Client: How does a helical binder cover a site where greasy side chains lie among acids and arginines? The target is a winged helix-turn-helix domain-containing protein from Planctomycetota.

Target sequence: MAAGTETTETTTTLLQQIGEAAGNVWQVLQDEGPTSLSKLVKQVDFPRDVVVAAMGWLAREDKLQVDETSRGRLISLREEQF

Starting binder: EEEDDDDDDDDDDILRKAYKDFKKKIKDIKKQIEKSLAGNGKLKKKLLKEVDELADDFAKGFKKLLDD

Predicted starting complex, target first:
Amino acid sequence: MAAGTETTETTTTLLQQIGEAAGNVWQVLQDEGPTSLSKLVKQVDFPRDVVVAAMGWLAREDKLQVDETSRGRLISLREEQF
Amino acid sequence: EEEDDDDDDDDDDILRKAYKDFKKKIKDIKKQIEKSLAGNGKLKKKLLKEVDELADDFAKGFKKLLDD
């Protein structure tokens, strides 16, 4: 009787999705520059909650710059310094 | 439905809905742990703690996106 295997796999799948979404968010911003929050959520092909969690993860690592404009939040990569 | 005046989502609504959906996923995972590991209380307690820590980490990320 394997205990916890299915529950552990469900948690791992969520983390894997968030990690993949973070890579996709990063790539979009690198390729296109500043992009609105709304556009990122639509353009990255993951569920909305996963994409937002990924952006939050990047923001905690200080990799994102968030600018509030009259039309919403504009997300860009914070340029890393060596 | 408590907020039905605006059909167009602004960024705050997008973030709030995403966090709400994320919390539901966490809640469902915790329920699965409680059911699946009812006979293994030590492992259950450990996994519930790890899920809570994960949820806290992502809540900080959400807060960072909303922070002005």

Consultant: It has to bury the nonpolar surface without stranding the charges, here using its second and third helices. All structures and outcomes are model predictions, so experiments could show different effects.

Client: My claim is that K25R improves the starting binder. Do you agree?

Consultant: No, predicted binding is about equal. In helix 2, either side chain forms a salt bridge with target D49. Arginine also reaches target L14, to no evident benefit.

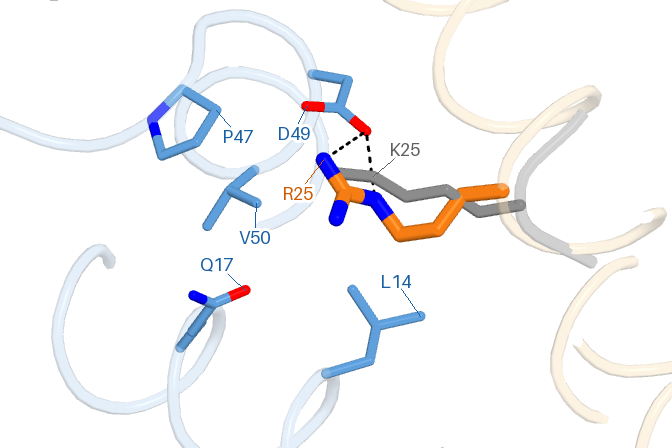
K25R near target L14 and D49, with the old side chain gray, the new one orange and target residues blue. The close-ups each come from a single predicted structure, whose polar contacts are dashed; the text follows the consensus of the predictions, so the two can differ.

Client: Is I14L/L54F an upgrade?

Consultant: No, a predicted downgrade. Binder I14 rests against target S38 and R48, and L54, in helix 3, against target L15. The variant has no reliable placement, so contacts cannot say which change hurts.

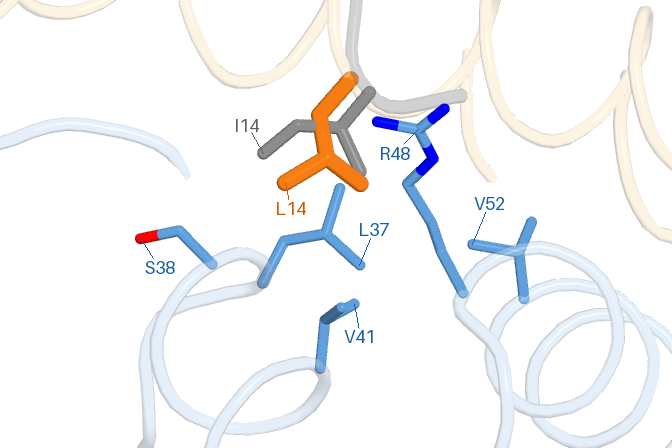
I14L beside target L37, S38 and R48.

Client: Does L65I retain less affinity?

Consultant: Yes, it is expected to retain less. Either residue covers target M55 and G56, but this position's backbone hydrogen bond to target R73 disappears, even as binder I14 gains target L37. Isoleucine branches close to the backbone and may shift the end of helix 3.

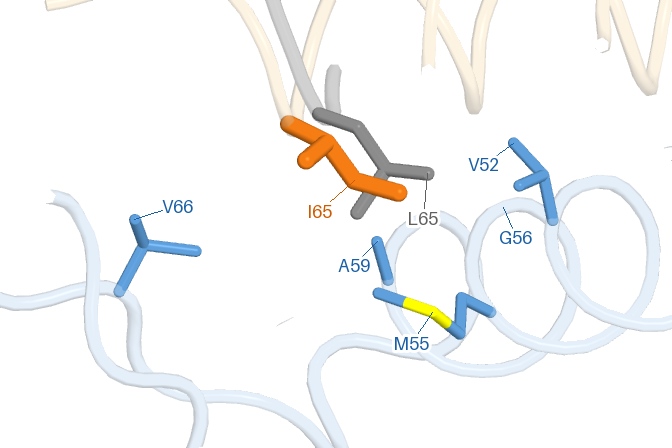
L65I beside target M55 and G56.

Client: How would binding shift with L15I/L54F?

Consultant: It is predicted to strengthen, and this becomes the working design. Binder I15 keeps the leucine's contacts with target L37 and V52, while the larger F54 spans target L14 as well as L15. Binder I14 also gains target L37. Fuller nonpolar coverage plausibly helps, though neither change alone can take credit.

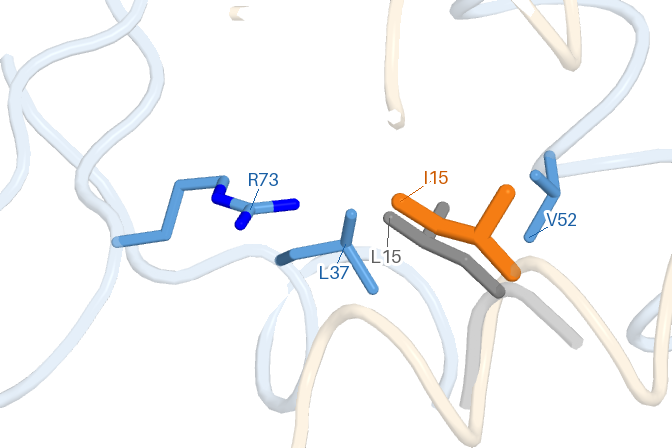
L15I among target L37, V52 and R73.

Client: Suppose I say K25R/S36H beats that working design.

Consultant: I disagree; they are computed to be about level. R25 keeps the bridge to target D49 and adds target L14, while position 36 trades a graze of target T7 for contact with target A3. Possibly offsetting this, binder D11 loses its hydrogen bond to target R73's backbone, and binder A18 leaves target D49.

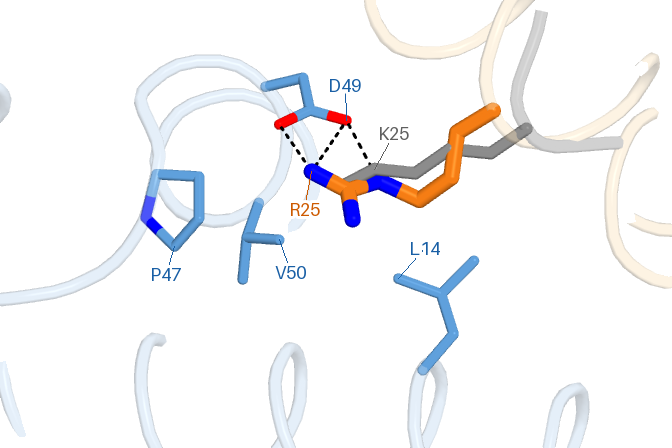
K25R near target L14 and D49.

Client: Is D28R a step up?

Consultant: Yes, a predicted upgrade, and it is carried forward. The helix 2 aspartate has no lasting partner, whereas arginine's long, positive side chain bridges to target E9 in a loop. That may steady the region: binder I29 gains target E9 and T11, and binder V51 gains T11, although binder I33 leaves target T7.

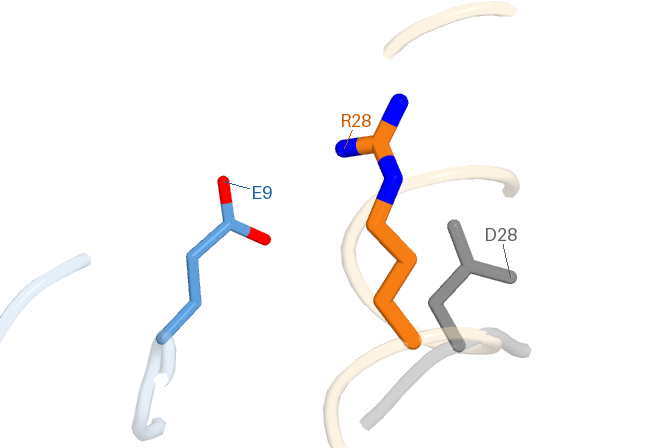
D28R with target E9.

Client: Does I14L alone give up affinity?

Consultant: No, modelled affinity holds steady. Leucine keeps target L37 and S38 and adds V41 and R48. Binder D8 gains a bridge to target R73 but nears the like-charged target E68, and binder K17 loses target R48. The position seems to accept either isomer here, so I14 stays.

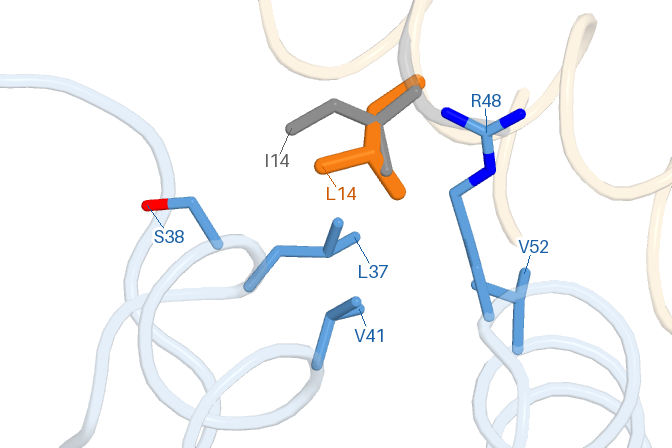
I14L among target L37, S38, V41 and R48.

Client: What would D57M do to binding?

Consultant: Predicted binding would probably not shift. The helix 3 aspartate has a backbone hydrogen bond with target R60, which methionine only brushes. That bond appears dispensable.

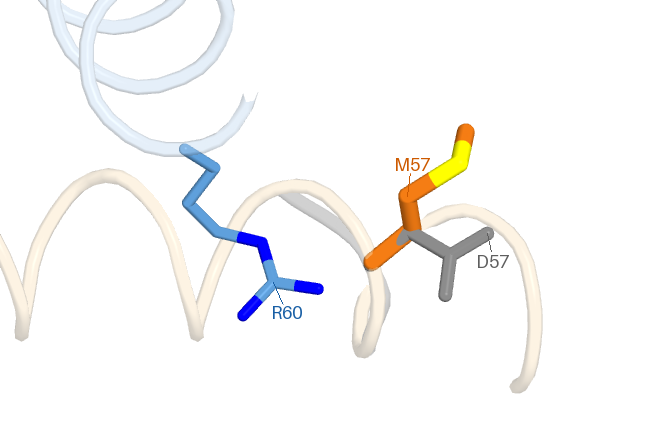
D57M beside target R60.

Client: I claim K64R/D68S binds better than the working design. Agreed?

Consultant: Agreed, by prediction, and both changes are kept. R64 lies against target A59 and R60 as the lysine does, and its broad charged tip adds a bridge to target D62. At the binder's tail, position 68 exchanges a backbone hydrogen bond with target R73 for packing on target V66. Either change could be responsible.

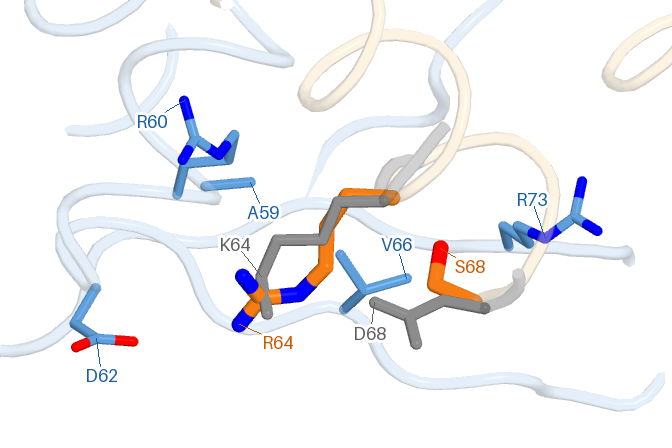
K64R/D68S near target A59, R60, D62, V66 and R73.

Client: Is K25R an upgrade in this setting?

Consultant: No, more of a predicted sidegrade. Arginine bridges to target E9 as well as D49 and touches target L14, but binder F22 loses L14 and binder I29 loses target T11. The gains and losses may cancel.

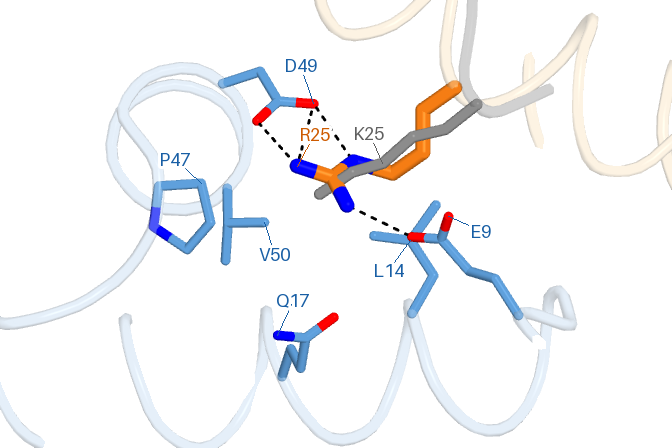
K25R among target E9, L14 and D49.

Client: Does K25R/D57M hold on less tightly?

Consultant: No, expected affinity is much the same. R25 again pairs with target E9 and D49 while binder F22 loses target L14. M57 drops the hydrogen bond to target R60 and finds no steady partner. The working design stands.

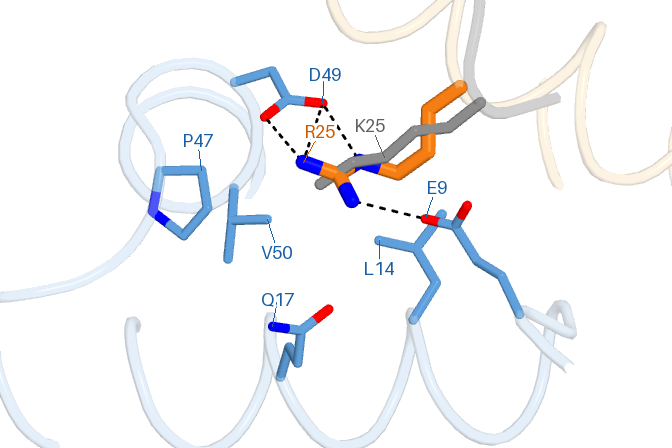
K25R near target E9, L14 and D49.

Client: How would binding respond to K25Q/Q32H?

Consultant: It is predicted to weaken sharply. Neutral glutamine gives up the bridge to target D49, and binder D21 now sits near that acid. Position 32 is marginal with either residue. Binder K17 and A18 lose target R48, and binder F22 loses target L14; a new bridge from binder D57 to target R60 does not compensate. The missing positive charge is my main suspect, though it is not isolated.

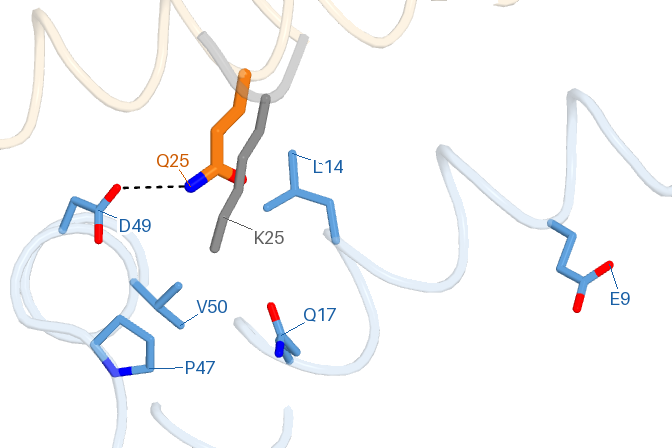
K25Q near target E9, L14 and D49.

Client: Say I claim A18R/L66W is the better binder.

Consultant: I disagree; it is predicted to bind far worse. Binder A18 nestles against target R48, D49 and V52, and L66 has a backbone hydrogen bond with target R73. The variant finds no dependable pose. Arginine may be too bulky for alanine's niche, but the tryptophan could also be at fault.

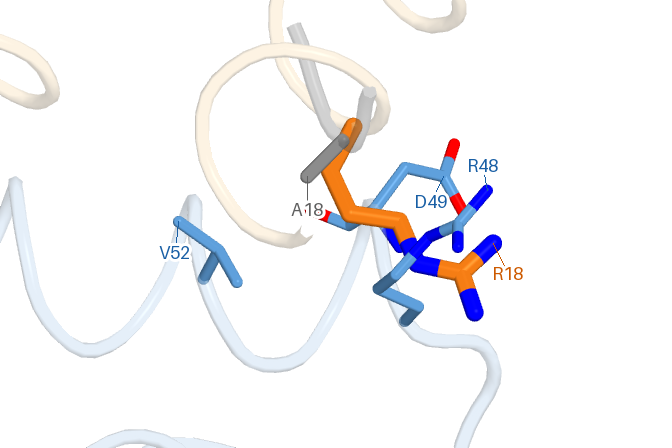
A18R laid onto the earlier design's pose, with target R48, D49 and V52.

Client: Would you call I14W/I29S an upgrade?

Consultant: No, a large predicted downgrade. Binder I14 fits against target L37, S38 and R48, and I29 covers target E9, T10 and T11. With the variant's placement uncertain, I can only infer crowding by tryptophan, lost packing from serine, or both.

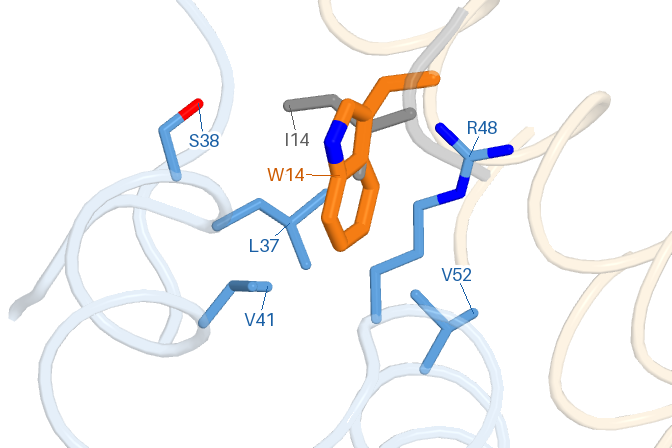
I14W among target L37, S38 and R48.

Client: Is affinity lower with F54W/F58L?

Consultant: Yes, computed affinity falls. W54 meets target T11, L14 and L15 just as phenylalanine does. The smaller L58 keeps target W57 but loses L15 and I18, and binder R28's bridge to target E9 goes too. An underfilled nonpolar patch is a plausible cause, though the changes come together.

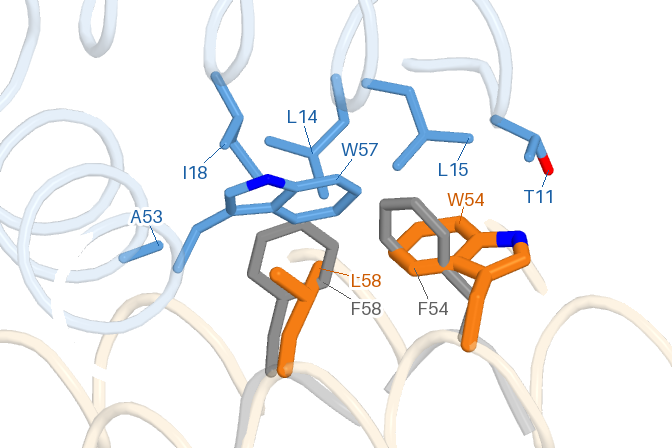
F54W/F58L among target T11, L14, L15, I18 and W57.

Client: Which way would K25Q/F62D move binding?

Consultant: Steeply down, by prediction. The changes remove the charge that pairs with target D49 and put an acid where a ring covers target V52 and A53. Both could be costly, but no trustworthy pose emerges to separate them.

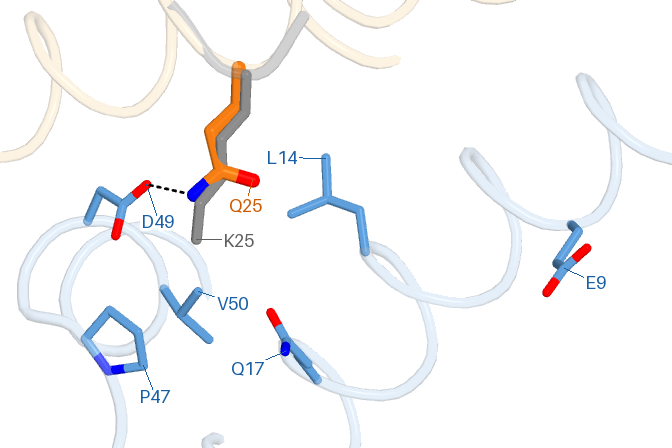
K25Q near target E9, L14 and D49.

Client: Which design is best overall?

Consultant: The one carrying L15I/D28R/L54F/K64R/D68S. It is predicted to bind far better than the start, with a confidently modelled interface.

Final binder: EEEDDDDDDDDDDIIRKAYKDFKKKIKRIKKQIEKSLAGNGKLKKKLLKEVDEFADDFAKGFKRLLDS

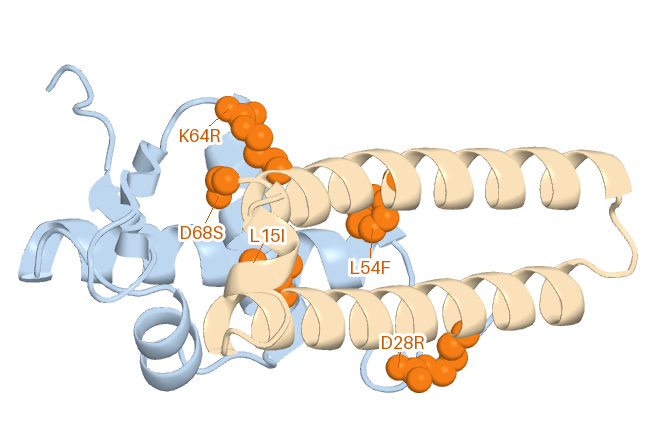
The final complex, with the target pale blue, the binder pale orange and side chains that differ from the start as orange spheres.

Client: So what does this target want from a binder?

Consultant: The predictions favor a nonpolar core edged with complementary charges. In helix 2, that means isoleucine or leucine at 14 and I15 around target L37, a small A18 against target V52, and I29 over target T10 and T11. In helix 3, they favor phenylalanines at 54, 58 and 62 across target L14, L15, I18, V52 and W57, with L65 on target M55 and G56.

Around that core, binder D12 and D21 meet target R73 and R48, while lysine or arginine at 25, R28 and R64 meet target D49, E9 and D62. Position 57 appears more forgiving.

Avoid isoleucine at 65. On the weaker evidence of paired changes, also avoid bulk at 14, 18 or 66, a neutral residue at 25, and smaller or polar replacements at 29, 58 and 62.